The target is BUCNMO_368, a small UPF0250 family protein from Enterobacterales. Its binding site spans beta strands, a polar loop and neighboring helices, mixing hydrophobic side chains with many lysines.

Target sequence: MEKKLKSMLTFPCSFTYKIIGTANPELVDNIIKVIQLQIPGDYTPQIKSSNKGNYISISVTIHANNLFQIKNLYYELSKINMVKIIF

The binder is an antibody Fv, starting from: VH: QVQLQESGPGLVKPSETLSLTCTVSGGSIDDYLWSWIRQPPGKGLEWIGYIFGEDVTSYNPSLRSRVTISVDTSKNQFSLKLSSVTAADTAVYYCARSSLEESPQNGDDAIWGQGTMVTVSS VL: DIQMTQSPSSLSASVGDRVTITCQASQDIGDHLNWYQQKPGKAPKLLIYDASNLQTGVPSRFSGSGSGTDFTFTISSLQPEDIATYYCQQDFMGLVTFGLGTKVDIK

Predicted structure:
Amino acid sequence: MEKKLKSMLTFPCSFTYKIIGTANPELVDNIIKVIQLQIPGDYTPQIKSSNKGNYISISVTIHANNLFQIKNLYYELSKINMVKIIF
Amino acid sequence: QVQLQESGPGLVKPSETLSLTCTVSGGSIDDYLWSWIRQPPGKGLEWIGYIFGEDVTSYNPSLRSRVTISVDTSKNQFSLKLSSVTAADTAVYYCARSSLEESPQNGDDAIWGQGTMVTVSS
Amino acid sequence: DIQMTQSPSSLSASVGDRVTITCQASQDIGDHLNWYQQKPGKAPKLLIYDASNLQTGVPSRFSGSGSGTDFTFTISSLQPEDIATYYCQQDFMGLVTFGLGTKVDIK
Repeated sequence: MEKKLKSMLTFPCSFTYKIIGTANPELVDNIIKVIQLQIPGDYTPQIKSSNKGNYISISVTIHANNLFQIKNLYYELSKINMVKIIF
Repeated sequence: QVQLQESGPGLVKPSETLSLTCTVSGGSIDDYLWSWIRQPPGKGLEWIGYIFGEDVTSYNPSLRSRVTISVDTSKNQFSLKLSSVTAADTAVYYCARSSLEESPQNGDDAIWGQGTMVTVSS
Repeated sequence: DIQMTQSPSSLSASVGDRVTITCQASQDIGDHLNWYQQKPGKAPKLLIYDASNLQTGVPSRFSGSGSGTDFTFTISSLQPEDIATYYCQQDFMGLVTFGLGTKVDIK
């Protein structure tokens, strides 16, 4: 992952996380709070429910100045209990 | 009881596409993570990729350019296509189900198929 | 790519012995490490998830510990039915890598 990101990115850039998490009304808000703490901005996440509705897929795009921001935000997002997988 | 069964050709010619299907019985394909894993004879396990839903995929970077995993919800099946095969792709291929929940519940997490041998040979 | 270095590649021990297997990740993966058992001709079976949690139905003689880059799997008292190959497997950041495996035999 890390080596692939370095070879594909020129900073500053837009970077999109895709997140799978529990279908809980607060999940999107908690994701945005974590992002806002590190990279303040206006965010318009794209949300899709799973077929049985137990999970949601969230796509959110950030404006990153360096690879450290991308890696650190991935780590902080992974601490949210409702988050299952971050791509 | 949920069971997974791999099916497909046991012999594939070099340069062709390996195509396998995993049939899920005794349970729904929805809301689980579905994986393909392979094991060359006498060697270790290699993760190929997984799919969640119909379009959320992750693939092994070394295989990504040749791999497609897809779901057919109407048949309760998911599939693997691996293009441009060589002898190095000879392996037992497993399909597997994983729950997204951190704590194992009901004893049905990490369910694997029996595996199917695929040989790549002229 | 995260690489997993699993040691030893094989070992032999007597029934009742304590067996220890290690895995090292090439970067910090938190506790995102699992341990699998595979007997000949069978599919792998999950024993330990998230470094230290025992999967339902797995005997308590199996345990795991560690975080970050260094992880340990232990069989406290080796039994004849524990003859198998053991794999560590990381799943950090949506990718999966298996260690090369450790073959465990009885002396």

Binder residues carry the prefix H: (heavy chain) or L: (light chain), and target residues carry none. Numbering is sequential along each chain. All structures and outcomes here are model predictions, untested by experiment.

Initially, the heavy chain covers Ile20, Tyr55, Ile85 and Phe87 on the strands and the loop around Lys52, while the light chain meets helical Tyr74. Each candidate is compared with the template, the best design so far.

## Candidate 1: H:D31N

H:D31N is predicted to weaken binding sharply. In CDR-H1, H:Asp31 hydrogen-bonds to Ser50, Asn54 and the loop backbone, and lies against Lys52 and Tyr55. With asparagine, no reliable pose emerges. Its shape is nearly the same, suggesting that the negative charge matters beside Lys52.

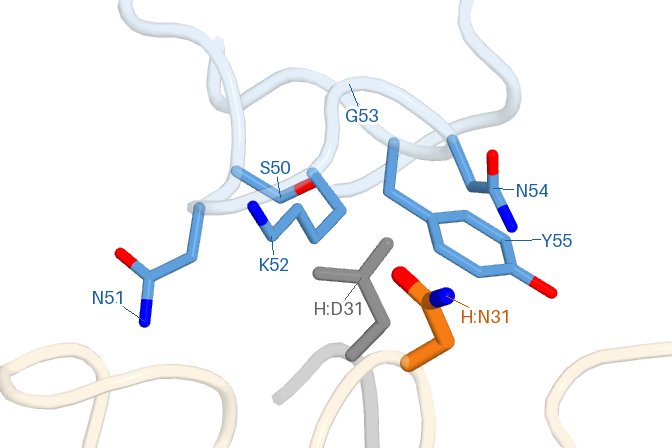
H:D31N by the target's Ser50–Tyr55 stretch, with the old side chain gray, the new one orange and target residues blue. Each close-up shows one of several predicted models, with close polar atoms joined by dashes; some don't hold up in repeat predictions, and the text doesn't count them.

## Candidate 2: H:D31Q

H:D31Q underperforms badly in silico. Glutamine, neutral and longer than aspartate, also leaves the complex without a trustworthy pose. An amide seems a poor substitute for the carboxylate in this loop's hydrogen-bond network.

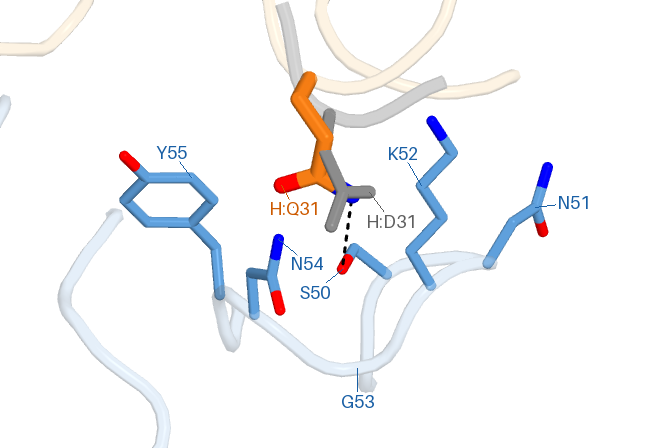
H:D31Q beside Ser50, Lys52, Asn54 and Tyr55.

## Candidate 3: H:L33F

H:L33F is predicted to be strongly deleterious. H:Leu33, in CDR-H1, only grazes Ile85, and phenylalanine yields no dependable pose. The ring may crowd the interface or distort its own loop.

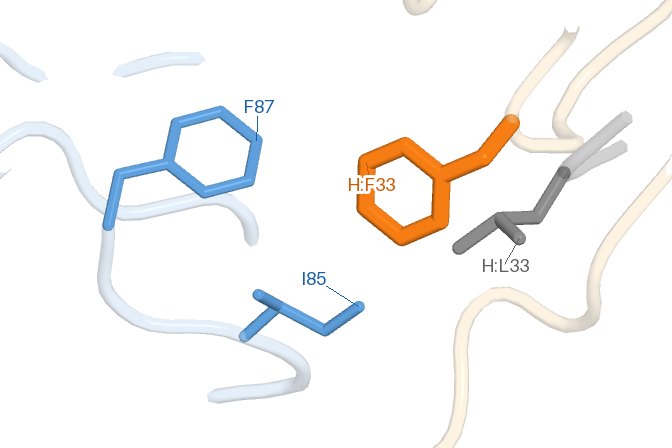
H:L33F near Ile85 and Phe87.

## Candidate 4: L:L95A

L:L95A is predicted to be neutral. L:Leu95 of CDR-L3 brushes Met1, and alanine has no lasting target contact, so that touch appears dispensable. The starting design remains the template.

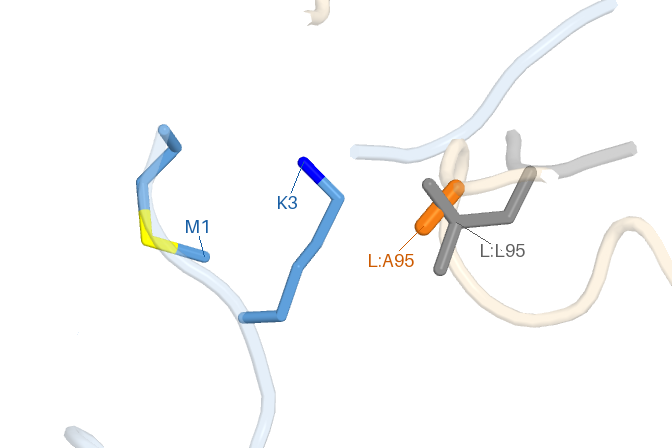
L:L95A near Met1 and Lys3.

## Candidate 5: H:G53E

H:G53E is predicted to boost binding and enters the template. Where glycine made no stable contact, the CDR-H2 glutamate rests against Ser50 and Asn51 and hydrogen-bonds to the Asn51 backbone. H:Asp31 gives up its bonds to Ser50 and to the backbones of Lys52 and Asn54. The new hold on the loop apparently outweighs those losses.

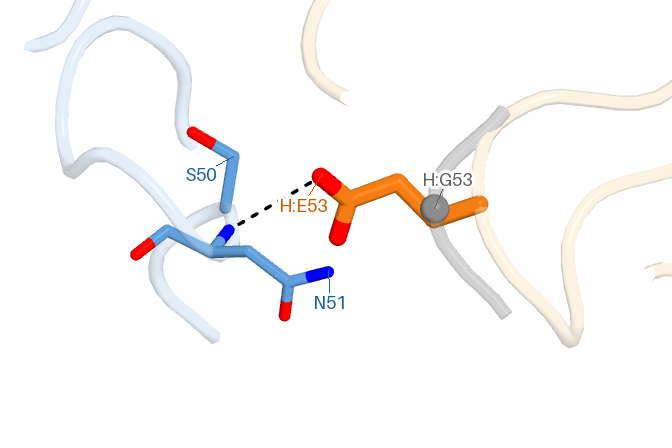
H:G53E beside Ser50 and Asn51.

## Candidate 6: H:L100Y

H:L100Y is predicted to diminish binding greatly. Tyrosine at this CDR-H3 position touches Tyr55, Lys84 and Ile85 just as leucine does, and H:Asp31 even recovers its bond to Ser50. The contacts do not explain the drop, though the larger ring may fit poorly.

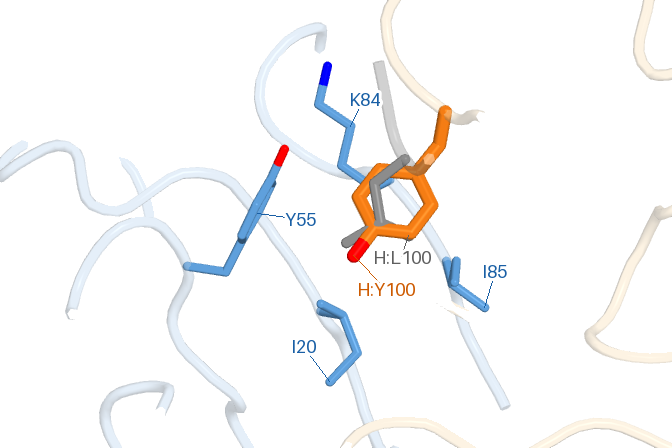
H:L100Y among Ile20, Tyr55, Lys84 and Ile85.

## Candidate 7: H:D31Q and H:L33V

Together, H:D31Q and H:L33V underperform by a wide margin in silico. Glutamine keeps the aspartate's contacts with Lys52, Asn54 and Tyr55, but lacks its charge. Valine scarcely reaches Ile85, which leucine now sits against in the template. Candidate 2 makes H:D31Q a likely contributor, while the valine's share is unknown.

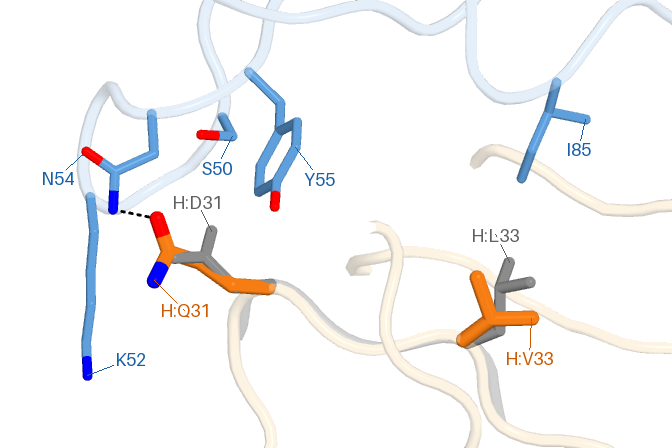
H:D31Q and H:L33V with Lys52, Asn54, Tyr55 and Ile85.

## Candidate 8: H:E53D and H:V56I

Pairing H:E53D with H:V56I in CDR-H2 is predicted to be neutral, and the template stays. The shorter aspartate keeps the Asn51 backbone bond but loses Ser50, to which H:Asp31 bonds again. Isoleucine retains valine's contacts with Ile20 and Phe87, though not Lys18. These conservative mutations seem tolerated, at least together.

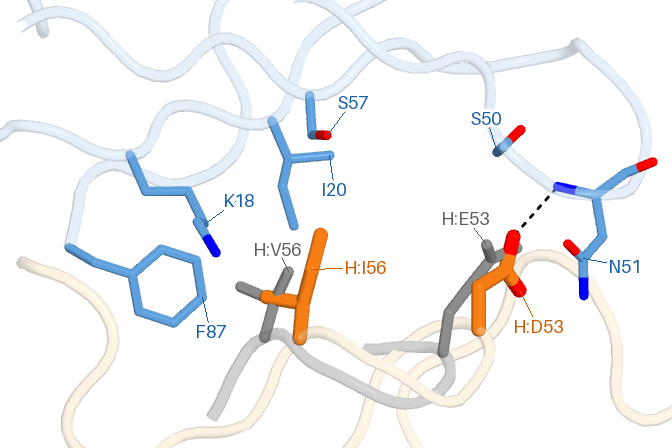
H:E53D and H:V56I with Lys18, Ile20, Ser50, Asn51 and Phe87.

## Candidate 9: L:H32R

L:H32R outperforms the template in silico and is carried forward. Neither histidine nor arginine at this CDR-L1 position holds a target contact. However, L:Phe92 regains contact with Tyr74, which it also touched in the starting design. The benefit may be indirect, through the positioning of CDR-L3.

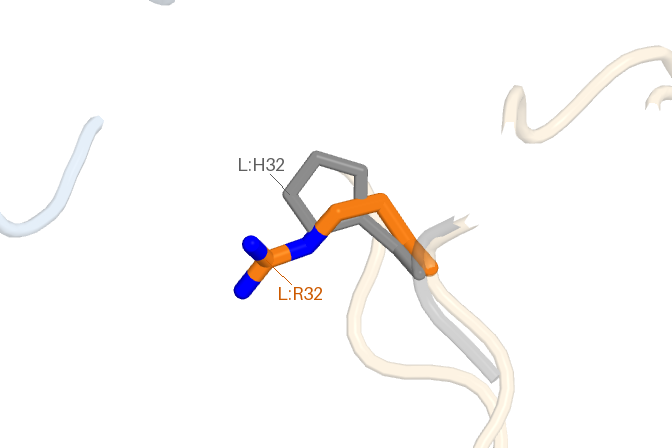
L:H32R, with the old binder overlaid on the new pose and no target residue near enough to draw.

## Candidate 10: L:L95V

L:L95V leaves predicted binding essentially unchanged. Neither leucine nor valine engages the target consistently. A contact appears between H:Pro61 and Lys4, with no evident benefit, and the mutation is not kept.

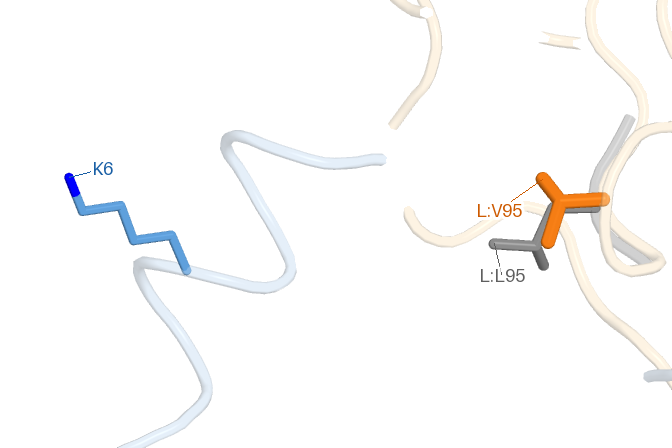
L:L95V near Lys6.

## Candidate 11: L:L95T

The prediction for L:L95T is neutral, so leucine stays. Threonine also makes no persistent target contact. With alanine, valine and threonine all tolerated, this side chain probably contributes little to the interface.

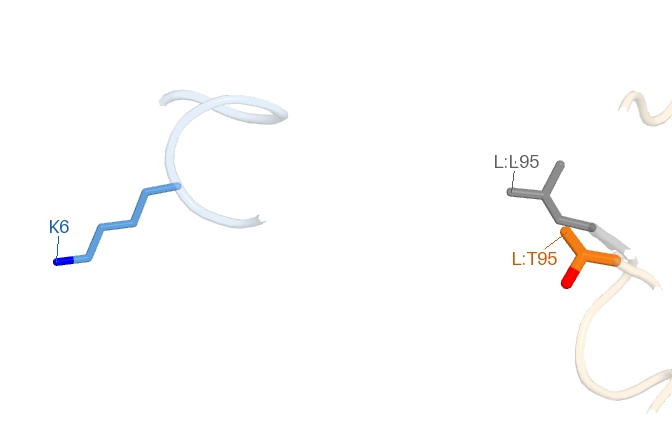
L:L95T near Lys6.

## Candidate 12: H:F52H

H:F52H is predicted to be highly deleterious. H:Phe52, in CDR-H2, nestles against Ile20, Ser50 and Tyr55, whereas histidine reaches only Ile20. A smaller, more polar ring probably covers this largely hydrophobic patch less well.

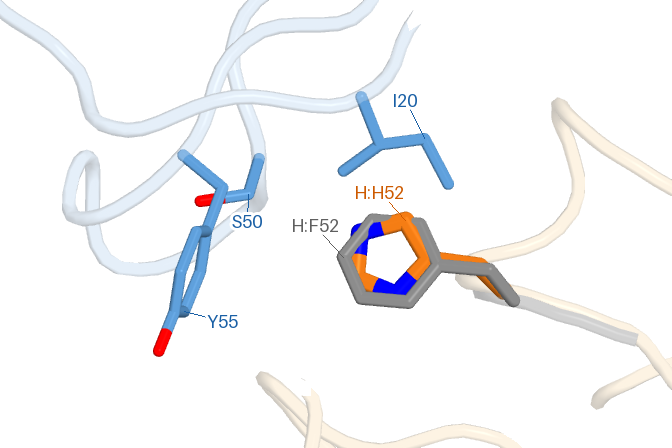
H:F52H with Ile20, Ser50 and Tyr55.

## Candidate 13: L:G30R and L:N53K

Combining L:G30R and L:N53K makes no appreciable difference in silico, and neither is kept. Unlike glycine, the CDR-L1 arginine reaches the target, lying against Tyr75 and hydrogen-bonding to the side chain and backbone of Ser78. In CDR-L2, neither asparagine nor lysine holds a contact. Adding positive charge near a lysine-rich target might offset the new bonds.

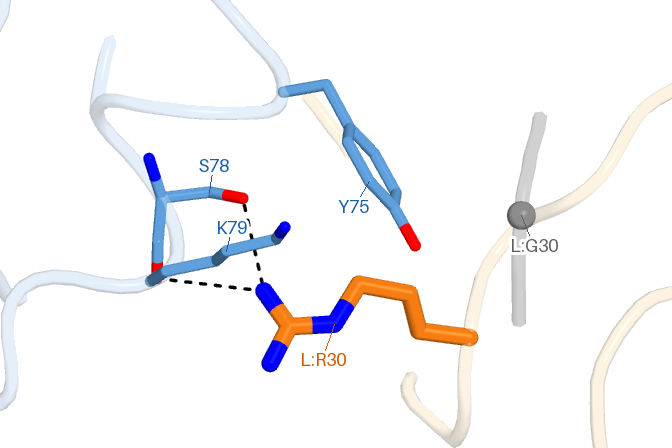
L:G30R beside Tyr75, Ser78 and Lys79.

## Candidate 14: H:D31Y

With H:D31Y, predicted binding weakens drastically. Aspartate bonds to Asn54 and touches Lys52 and Tyr55, while tyrosine gives no credible pose. Every replacement tried here removes the negative charge, which is the simplest shared explanation.

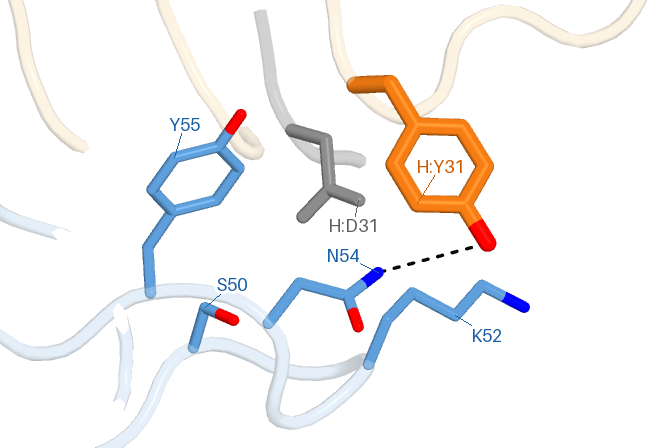
H:D31Y near Ser50, Lys52, Asn54 and Tyr55.

## Candidate 15: H:F52Y

H:F52Y is predicted to diminish binding, though less severely than histidine does. Tyrosine likewise keeps Ile20 but loses Ser50 and Tyr55. Both rings introduce polar atoms, suggesting that aromaticity alone is insufficient here.

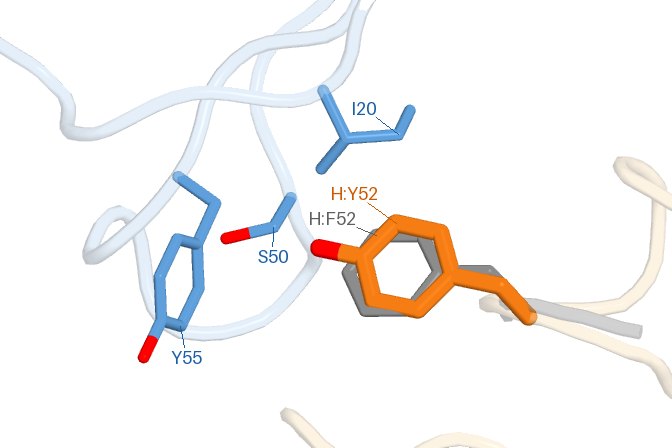
H:F52Y with Ile20, Ser50 and Tyr55.

## Candidate 16: H:F52L and H:D55Y

The pair H:F52L and H:D55Y heavily underperforms in silico. Leucine loses phenylalanine's contacts except for a faint touch on Ile20. Also in CDR-H2, tyrosine trades the salt bridge between H:Asp55 and Lys48 for glancing contacts with Lys18, Ser49, Ser50 and Ser57. H:Asp31 regains its Ser50 bond. Either mutation could account for the decline.

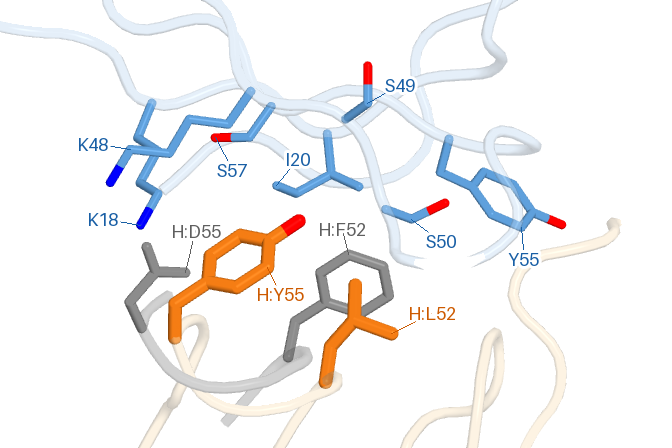
H:F52L and H:D55Y with Lys18, Ile20, Lys48, Ser50 and Tyr55.

## Candidate 17: H:E53I

H:E53I is predicted to weaken binding substantially. Isoleucine still touches Ser50, but cannot reproduce glutamate's bond to the Asn51 backbone. H:Asp30 also loses its hydrogen bond and packing with Asn51, although H:Asp31 recovers bonds to Ser50 and the Asn54 backbone. Glutamate and aspartate both engage Asn51, so this spot seems to favor a hydrogen-bond acceptor over a branched hydrocarbon.

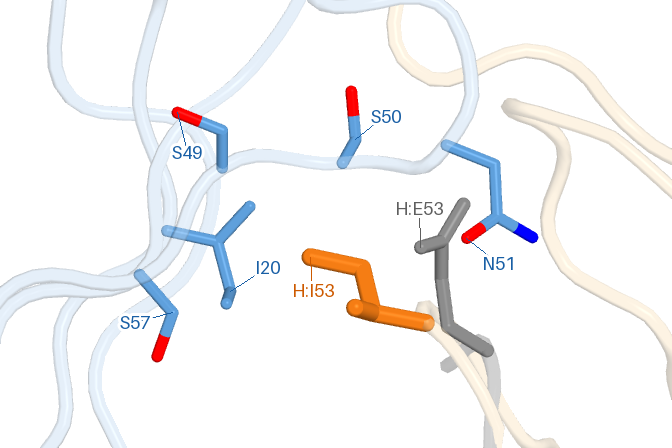
H:E53I near Ser49, Ser50 and Asn51.

## Candidate 18: H:V56S and L:M93Y

H:V56S with L:M93Y is predicted to be beneficial, and both join the template. Serine gives up valine's contact with Ile20, keeps Phe87 and hydrogen-bonds to Lys18. In CDR-L3, tyrosine preserves methionine's packing and backbone bond with Tyr74 and also reaches Lys71.

Nearby, H:Tyr50 gains Ile85, H:Phe52 gains Phe87 and the H:Asp55 backbone bonds to Lys18, while H:Ser58 leaves Phe87. Closer engagement of the strands and broader coverage of the helix are both plausible causes, and neither mutation is tested alone.

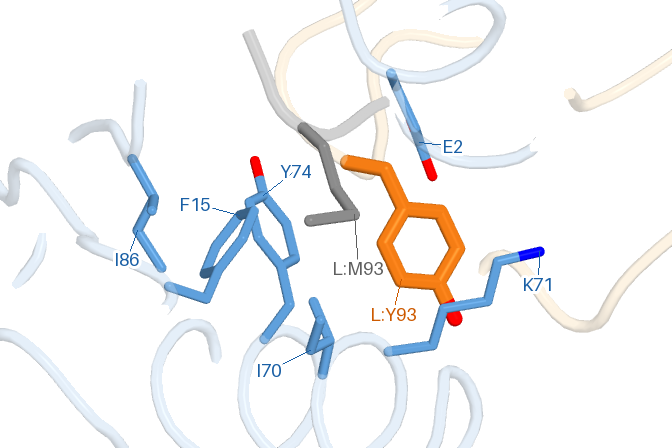
L:M93Y near Phe15, Ile70, Lys71, Tyr74 and Ile86.

## The resulting design

Candidate 18 is the best overall, carrying H:G53E, H:V56S, L:H32R and L:M93Y. It far outperforms the starting design in silico, and its interface is modelled with confidence.

Final sequence: VH: QVQLQESGPGLVKPSETLSLTCTVSGGSIDDYLWSWIRQPPGKGLEWIGYIFEEDSTSYNPSLRSRVTISVDTSKNQFSLKLSSVTAADTAVYYCARSSLEESPQNGDDAIWGQGTMVTVSS VL: DIQMTQSPSSLSASVGDRVTITCQASQDIGDRLNWYQQKPGKAPKLLIYDASNLQTGVPSRFSGSGSGTDFTFTISSLQPEDIATYYCQQDFYGLVTFGLGTKVDIK

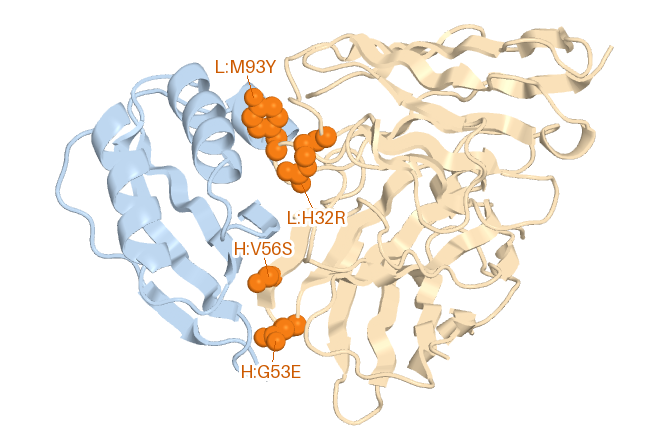
The final complex, with the target pale blue, the binder pale orange and side chains that differ from the start as orange spheres.

## What this target wants

At the Ser50–Asn54 loop, the predictions favor acidic side chains: aspartate at H:31 and glutamate, or perhaps aspartate, at H:53, with H:Asp30 also bonding to Asn51. H:Asp55 and H:Glu101 form salt bridges to Lys48 and Lys84, although neither is tested in isolation.

On the strands, they favor closely fitted nonpolar groups: H:Phe52 against Ile20 and Phe87, H:Leu33 against Ile85, and H:Leu100 against Tyr55, Lys84 and Ile85. At the helix, L:Phe92 and L:Tyr93 cover Tyr74, with L:Arg32 possibly helping indirectly. L:Tyr93 and H:Ser56, the partner of Lys18, are supported only as a pair. L:95 tolerates several smaller residues.

The predictions argue against removing the charge at H:31, placing aromatic rings at H:33 or H:100, using polar rings at H:52, and putting a branched hydrophobe at H:53.